Designing a minibinder for a peanut RNase H domain protein

The target was an RNase H type-1 domain-containing protein from Arachis hypogaea.

Target sequence: MKINVDATVPHDINRGVGVVIRNDMRIITASRTQAIPYPLEAHEAEAYATFWGLNFAKDYCFLKVILESNNIEVMDALKQRRYFNSCFRTFIIDAISLIRNFRIVEFSHVKRKKNRVVHELATLALTNPSCM

Starting minibinder: QRERTLRFNENGKPKTVTVTSPVIDGYNLKKPDGSFLAFIILENGELPPITIDESSIRDFVDFVDQ

Modelled complex:
């Protein structure tokens, strides 16, 4: 399963997050959007989106996932299990703690254009019901 | 820059779409009528989404993954 996450600015003072889950047939099986419950800077919002997306995917009981994000700083932090003192660190630690809910998790940086669908969903603040 | 053609069915009728730019990604959205809205992401340019039958999903995936 591939999971795409993004944090965008669809609201006045808050950022939105989006997650899109697709299966091996490139069918979108689940999606969600949410306003970020905290005032976060951009890189912190992207780290939060990653944690939030993994937490969402855990509820679908997938054993193997590839998480894709267009934020290289977050993906590098997760791959190297490195973090610093900040809200960014908190979200990275929380995301790492979720890895054990899956047999295999891979983190992949993708270009913004490859992340377009989840970016649009995070902007529109819509929830798209999944067919599983 | 080679042309690539996807052959697919829409409502049981054979159709084609041809692209001249490298394909970098693709997605399918299930529509209420059971068909799928298929998105093809090109390195250069834009392609409107197409409607494909469920029977064409495998061909779409193979086309994108090539």
């Amino acid at each position: 399963m591939k999971i795409n996450v993004d944090a965008t600015v669809p609201h006045d003072i808050n950022r939105g997050v989006g997650v899109v889950i697709r299966n091996d047939m490139r069918i979108i099986t689940a999606s969600r959007t949410q306003a970020i419950p905290y005032p976060l800077e951009a890189h912190e919002a992207e780290a939060y989106a990653t944690f939030w997306g993994l937490n969402f995917a855990k509820d679908y009981c997938f054993l193997k996932v590839i998480l894709e994000s267009n934020n290289i700083e977050v993906m590098d932090a997760l791959k190297q299990r490195r973090y610093f003192n900040s809200c960014f660190r908190t979200f990275i630690i929380d995301a790492i703690s979720l890895i054990r809910n899956f047999r295999i998790v891979e983190f992949s940086h993708v270009k913004r254009k490859k992340n377009r669908v989840v970016h649009e969903l995070a902007t529109l603040a819509l929830t798209n019901p999944s067919c599983m | 820059q080679r042309e690539r053609t996807l052959r697919f069915n829409e409502n049981g009728k054979p159709k084609t779409v041809t692209v001249t730019s490298p394909v970098i990604d693709g997605y399918n959205l299930k529509k209420p009528d059971g068909s799928f809205l298929a998105f093809i992401i090109l390195e250069n340019g834009e392609l409107p989404p197409i409607t494909i039958d469920e029977s064409s999903i495998r061909d779409f995936v193979d086309f994108v993954d090539q």

All structures were computed, and every verdict on whether a mutation helped, hurt or preserved binding came from calculation rather than measurement.

Trial 1 combined D25S, L29E and E43L, and ranked far below the parent, our name for the best design so far. The binder's Asp25 had formed salt bridges with the target's Arg22 and Arg26, while its Leu29, on the same strand, had rested against target Ile28. Serine removed a complementary charge, and glutamate put a charge beside a hydrophobic side chain. Either could have been costly, but the variant had no reliable docking position to inspect.

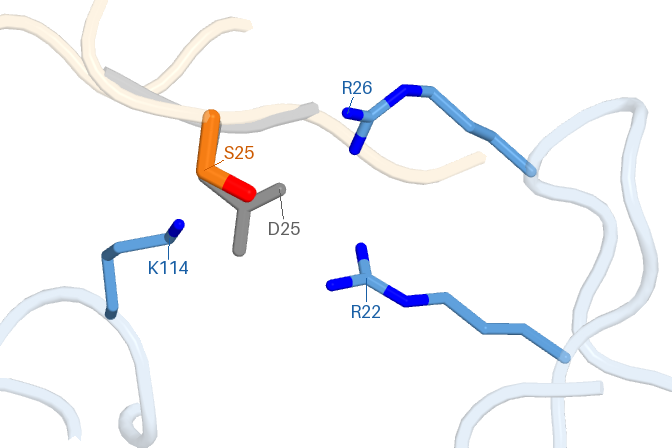
D25S superposed on the parent's pose, with the old side chain gray, the new one orange, and target residues Arg22, Arg26 and Lys114 blue. These views use one predicted model apiece and draw its polar contacts as dashes; the text goes by what most predictions agree on, which may be fewer bonds.

In trial 2, I24W, D25L and D65W made the modelled interaction much weaker. The binder's helix had supplied its own salt bridge to target Arg26 through Asp65, so this variant removed both acidic partners of that arginine. It also put a bulky ring where binder Ile24 had lain against the target's Lys113 and Lys114. The complex could not be placed with confidence.

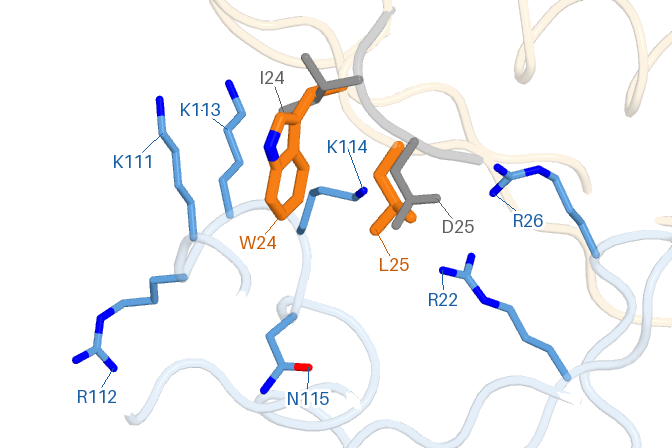
D25L and I24W overlaid on the parent's pose, near target Arg22, Arg26, Lys113 and Lys114.

Trial 3, F36L with V61A, was predicted to be highly damaging. Binder Phe36 had covered target Ile27, and binder Val61 had met the target's Met25 and Arg26. Both replacements were still hydrophobic, only smaller. The binding mode became uncertain, which suggested that this target loop needed enough bulk against it.

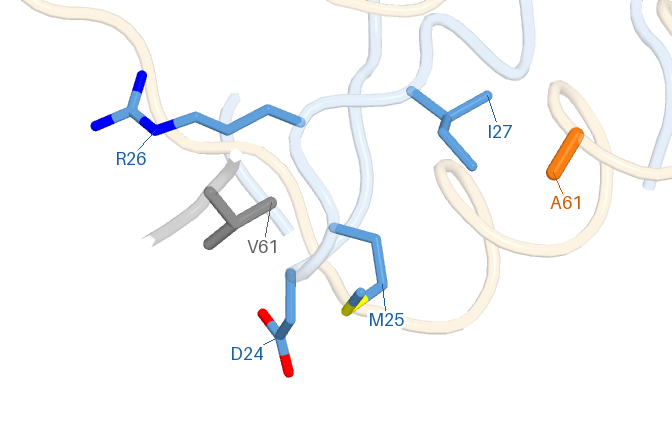
V61A in the parent's pose, beside target Met25, Arg26 and Ile27.

D25G and L29D, in trial 4, ranked much lower, with no dependable pose. On the binder, glycine gave up the salt bridges at position 25 and probably loosened the strand, while aspartate offered a charge to the nonpolar target Ile28.

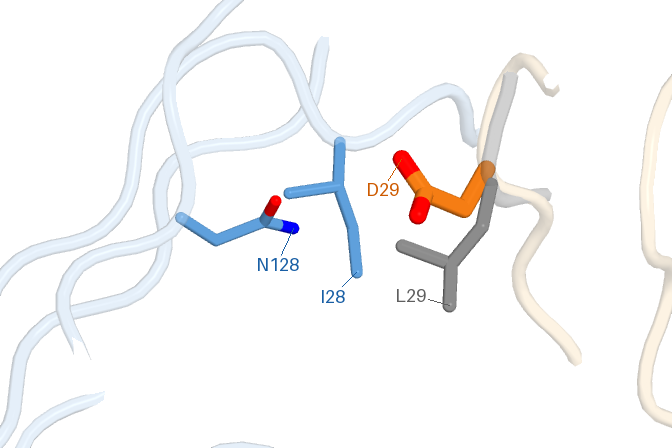
L29D superposed on the parent's pose, with target Ile28 and Asn128.

Trial 5 brought Y27E and R58M, and the modelled interaction weakened sharply. The binder's Tyr27 had lain against the target's Ile28 and Val117, and its Arg58 against target Met25. No convincing complex emerged. Methionine could plausibly have imitated arginine's nonpolar stem, so the exchange of a ring for an acid was the likelier culprit.

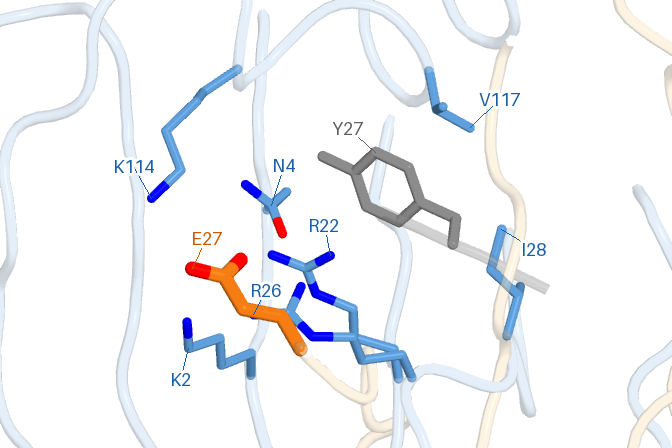
Y27E overlaid on the parent's pose, near target Arg22, Ile28 and Val117.

With Y27F and N28L in trial 6, the modelled interaction became much stronger, and this design became the parent. Binder Phe27, lacking the tyrosine hydroxyl, kept the contacts with target Ile28 and Val117 and also reached target Leu121. Binder Leu28 gave up asparagine's side-chain hydrogen bonds to the backbone of target Met25 and Arg26, but still touched target Ile27.

Notice what survived: the backbone-to-backbone hydrogen bonds from binder position 28 to target Arg26 and Ile28, which needed no polar side chain. Elsewhere, binder Ile41 met target Arg116, and binder Ile24 slipped off target Lys114. A more hydrophobic strand seemed to suit this surface, although the two mutations had to share the credit.

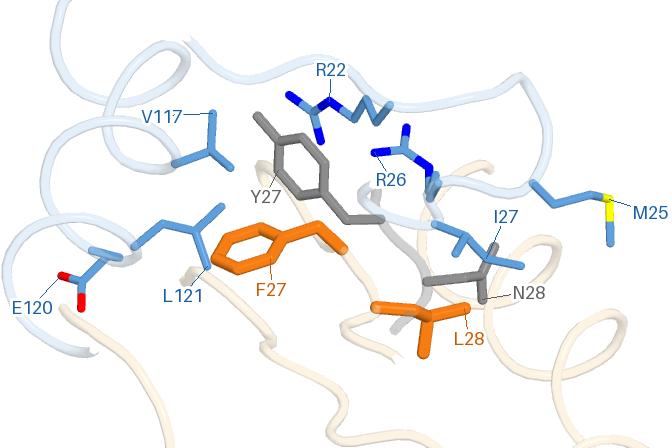
Y27F and N28L, with target Met25, Arg26, Ile27, Val117 and Leu121.

Trial 7 tested D25S, F36L and I57V, which together ranked far lower and gave no trustworthy pose. The binder lost the charge facing target Arg22 and Arg26, and its side chains shrank over target Ile27 and Met25. The improved strand apparently could not compensate.

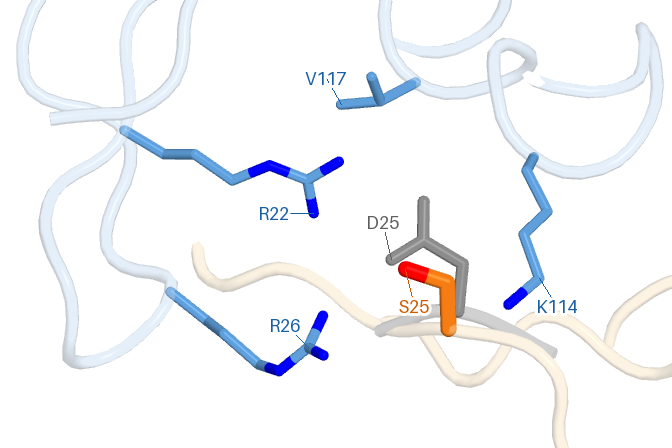
D25S in the parent's pose, beside target Arg22, Arg26, Lys114 and Val117.

R2P, E54K and R58Q, in trial 8, were predicted to be advantageous and were carried forward. Binder positions 2 and 54 had no lasting contact with the target before or after, and Gln58 only grazed target Met25, where arginine had rested. Farther away, binder Phe27 reached target Glu120. The backbone of binder Leu42 gained a hydrogen bond to target Arg116, as binder Glu46 lost its salt bridge to that residue. The mutated residues' own contacts did not explain the gain.

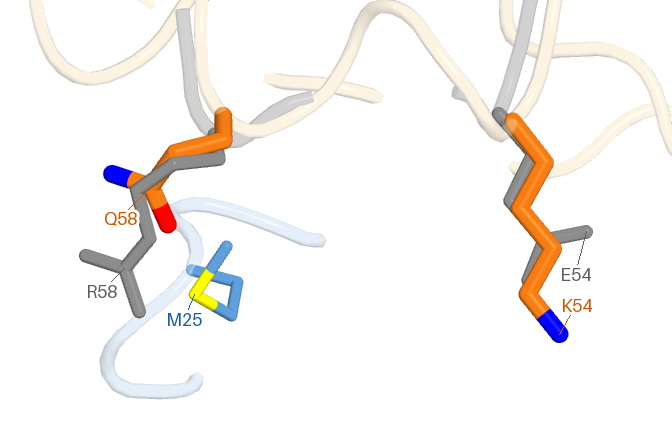
R58Q and E54K, with target Met25.

Trial 9 paired D25A with F27G, and the modelled interaction was far weaker, with no settled binding mode. The binder's ring had spanned target Ile28, Val117, Glu120 and Leu121, and glycine left nothing to fill that space. Alanine, meanwhile, could not pair with the target's arginines.

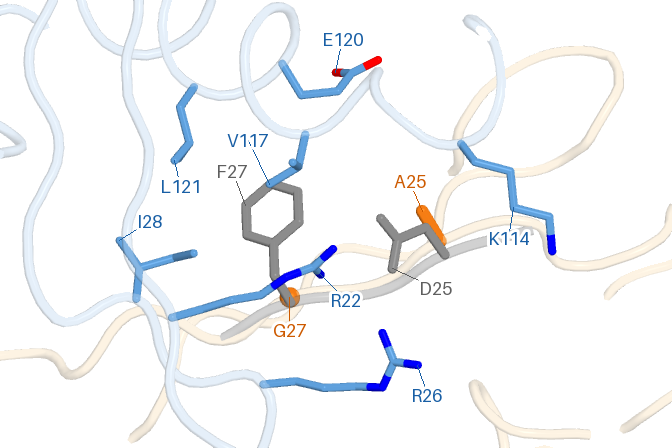
F27G and D25A overlaid on the parent's pose, among target Arg22, Arg26, Ile28, Val117 and Leu121.

In trial 10, F27L and L42E were predicted to be severely damaging, and the docking was uncertain. Leucine kept binder position 27 hydrophobic but may have lacked the ring's reach. Binder Leu42 had bonded to target Arg116 through its backbone, so an acidic side chain there was no guarantee of a salt bridge, and might have unsettled the strand.

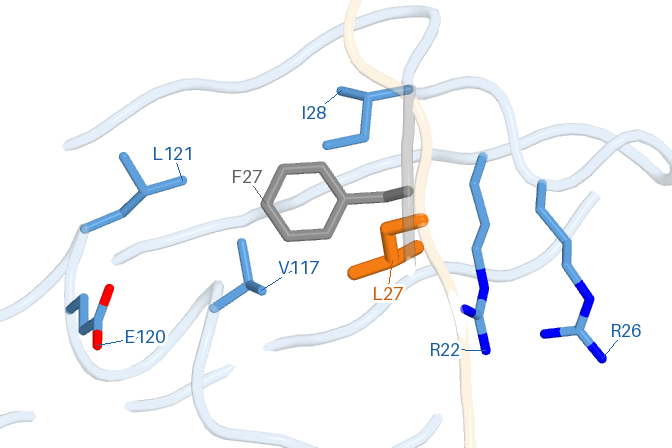
F27L, surrounded by target Ile28, Val117, Glu120 and Leu121.

Trial 11 introduced L28Q, L29K and I41E, and ranked much lower. Here we had a pose to examine. Binder Gln28 kept the backbone pairing and added a hydrogen bond to the backbone of target Met25. However, binder Lys29 abandoned leucine's contacts with target Ile28 and Leu121, and binder Glu41 only brushed the target helix where isoleucine had leaned on Arg116 and Glu120. Binder Glu46 regained its salt bridge to target Arg116, while the Leu42 hydrogen bond disappeared. The new polar contacts seemed a poor trade for the lost packing.

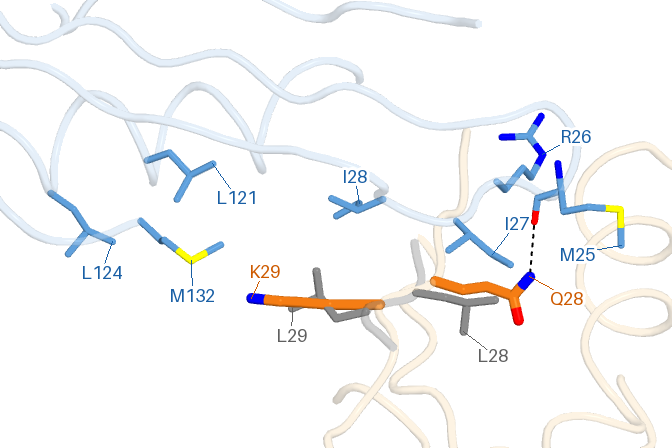
L28Q and L29K, with target Met25, Ile27, Ile28 and Leu121.

K13E and T16I, in trial 12, were predicted to be tolerated, ranking about level with the parent, which was retained. Both sat on a binder strand with no persistent target contact, which probably explained why even a charge reversal mattered so little.

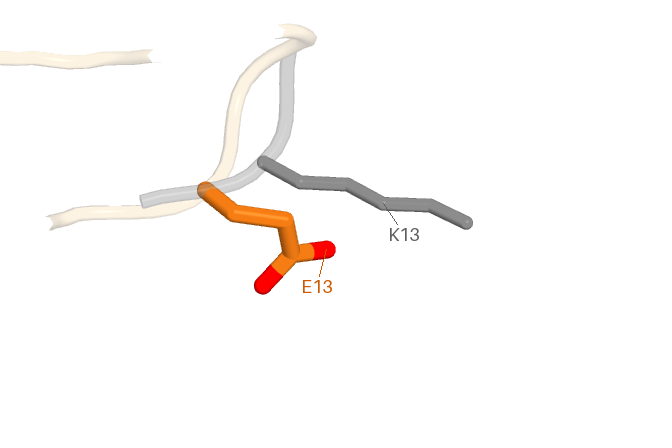
K13E, with no target residue close enough to be drawn.

Trial 13, N9L with P48I, ranked higher and supplied the new parent. Neither binder position held a stable contact with the target, before or after. Yet binder Phe27 now extended to target Leu124, binder Leu28 to target Arg26, and binder Leu47 to target Glu120. Both mutations lay in strands, which leucine and isoleucine generally suit better than asparagine and proline, so a better-formed sheet was a possible indirect explanation.

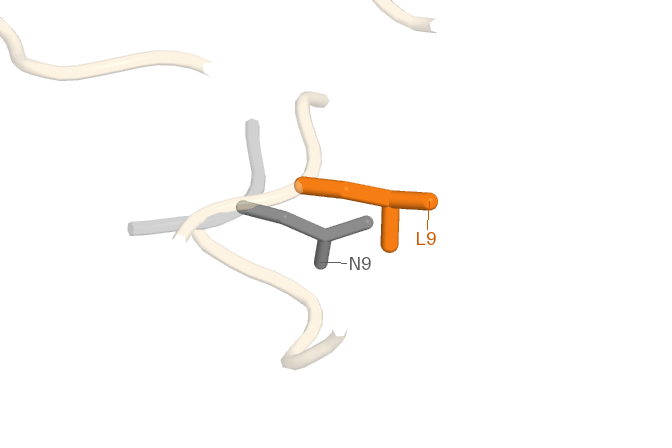
N9L, with no target residue near enough to appear.

In trial 14, L29Q and L47H left the modelled interaction much weaker. Binder Gln29 made only glancing contact with target Ile28 and Leu121, and binder His47 replaced packing against target Glu120 with a hydrogen bond to it. Binder Phe27 also lost target Leu124, and the bond from binder Leu42 to target Arg116 vanished. Once more, a hydrogen bond did not appear to repay lost hydrophobic contact.

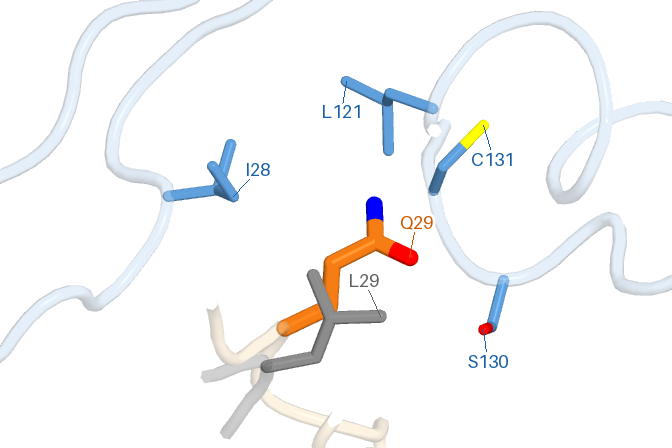
L29Q, beside target Ile28 and Leu121.

F27H and P49K, in trial 15, were predicted to be strongly damaging. Binder His27 hydrogen-bonded to target Arg22 and stayed against target Ile28 and Val117, but lost the target's Glu120, Leu121 and Leu124. Binder Lys49 formed a salt bridge with target Glu120, where proline had made no steady contact. Meanwhile, binder Leu28, Phe39 and Ile41 each lost a packing partner. The smaller, polar ring probably could not hold the target helix as phenylalanine had.

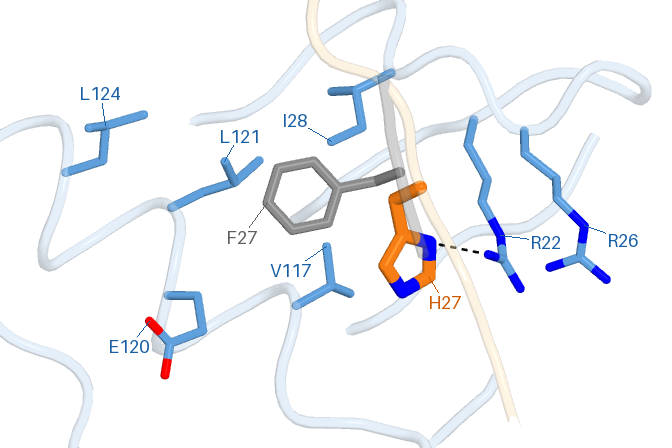
F27H, with target Arg22, Ile28, Val117, Glu120, Leu121 and Leu124.

Trial 16 combined D25N, G26R and L28Q, and ranked far lower, without a credible pose. Asparagine kept the shape of binder Asp25 but not its charge. Binder Gly26 had hydrogen-bonded through its backbone to target Arg22 and Arg26, so an arginine there risked both crowding and repulsion.

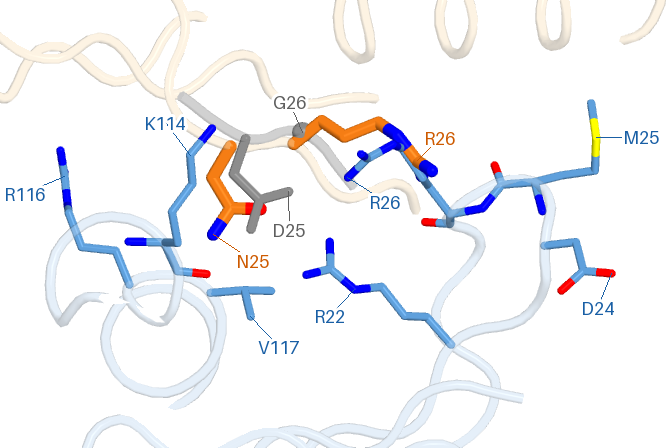
D25N and G26R superposed on the parent's pose, near target Arg22, Arg26 and Lys114.

With I24Y, D25S and F27Y in trial 17, the modelled interaction weakened greatly and the pose became unreliable. The binder gained a ring beside target Lys113, lost its acid at position 25 and recovered the hydroxyl at 27. The starting design had docked with that tyrosine, so the hydroxyl alone seemed an unlikely explanation.

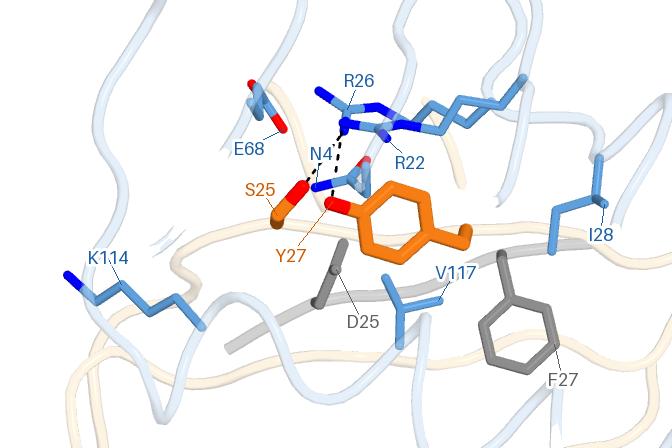
F27Y and D25S, with target Arg22, Arg26, Ile28 and Val117.

Trial 18, with F27S, L42R and Q58Y, ranked much lower and produced no clear binding mode. Serine presumably vacated the hydrophobic patch under the binder's ring, arginine put a positive charge near target Arg116, and tyrosine added bulk by target Met25. Their separate effects could not be untangled.

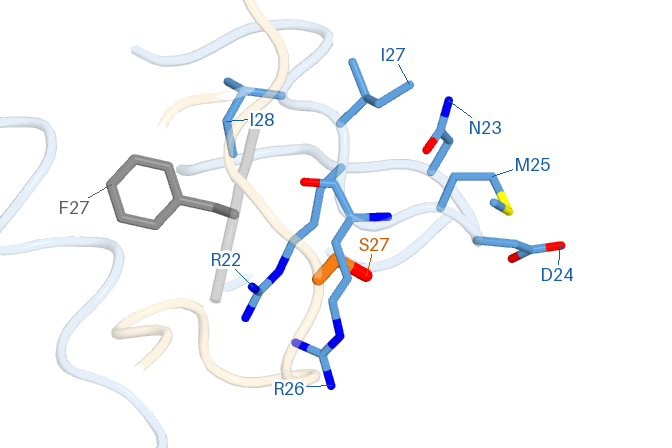
F27S overlaid on the parent's pose, near target Arg22, Arg26 and Ile28.

The best design was therefore the one from trial 13, carrying R2P, N9L, Y27F, N28L, P48I, E54K and R58Q. It ranked far above the start, with a confidently predicted interface.

Its sequence: QPERTLRFLENGKPKTVTVTSPVIDGFLLKKPDGSFLAFIILENGELIPITIDKSSIQDFVDFVDQ

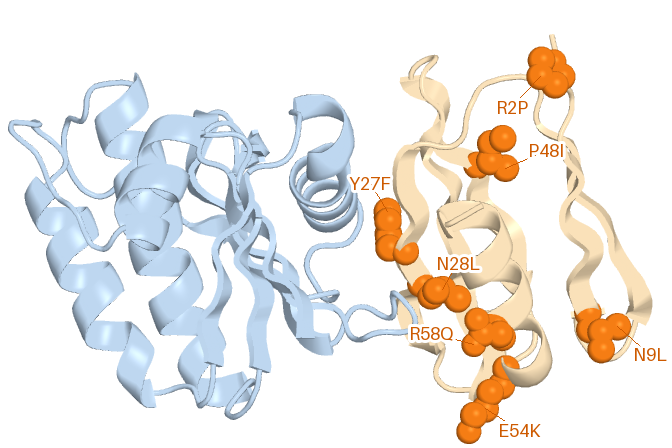
The whole final complex, with the target pale blue, the binder pale orange and the side chains that differ from the start as orange spheres.

So what did this target want? The predictions favored a binder strand paired with the backbone of target Arg26 and Ile28, carrying a precise run of side chains: Asp25 for the target's Arg22 and Arg26, a compact Gly26, Phe27 reaching from target Ile28 to Val117, Leu121 and Leu124, and leucines at 28 and 29.

Around that strand, they favored hydrophobic bulk at binder Phe36, Ile57 and Val61 over target Met25 and Ile27, and at Phe39, Ile41 and Leu47 along the target helix. Binder Asp65 and Glu43 added salt bridges to target Arg26 and Lys113, respectively.

The predictions argued against neutralizing binder Asp25, shrinking Phe27, making position 29 polar, or trading packing for isolated polar contacts. Every trial changed several residues, so these were recurring patterns rather than isolated effects.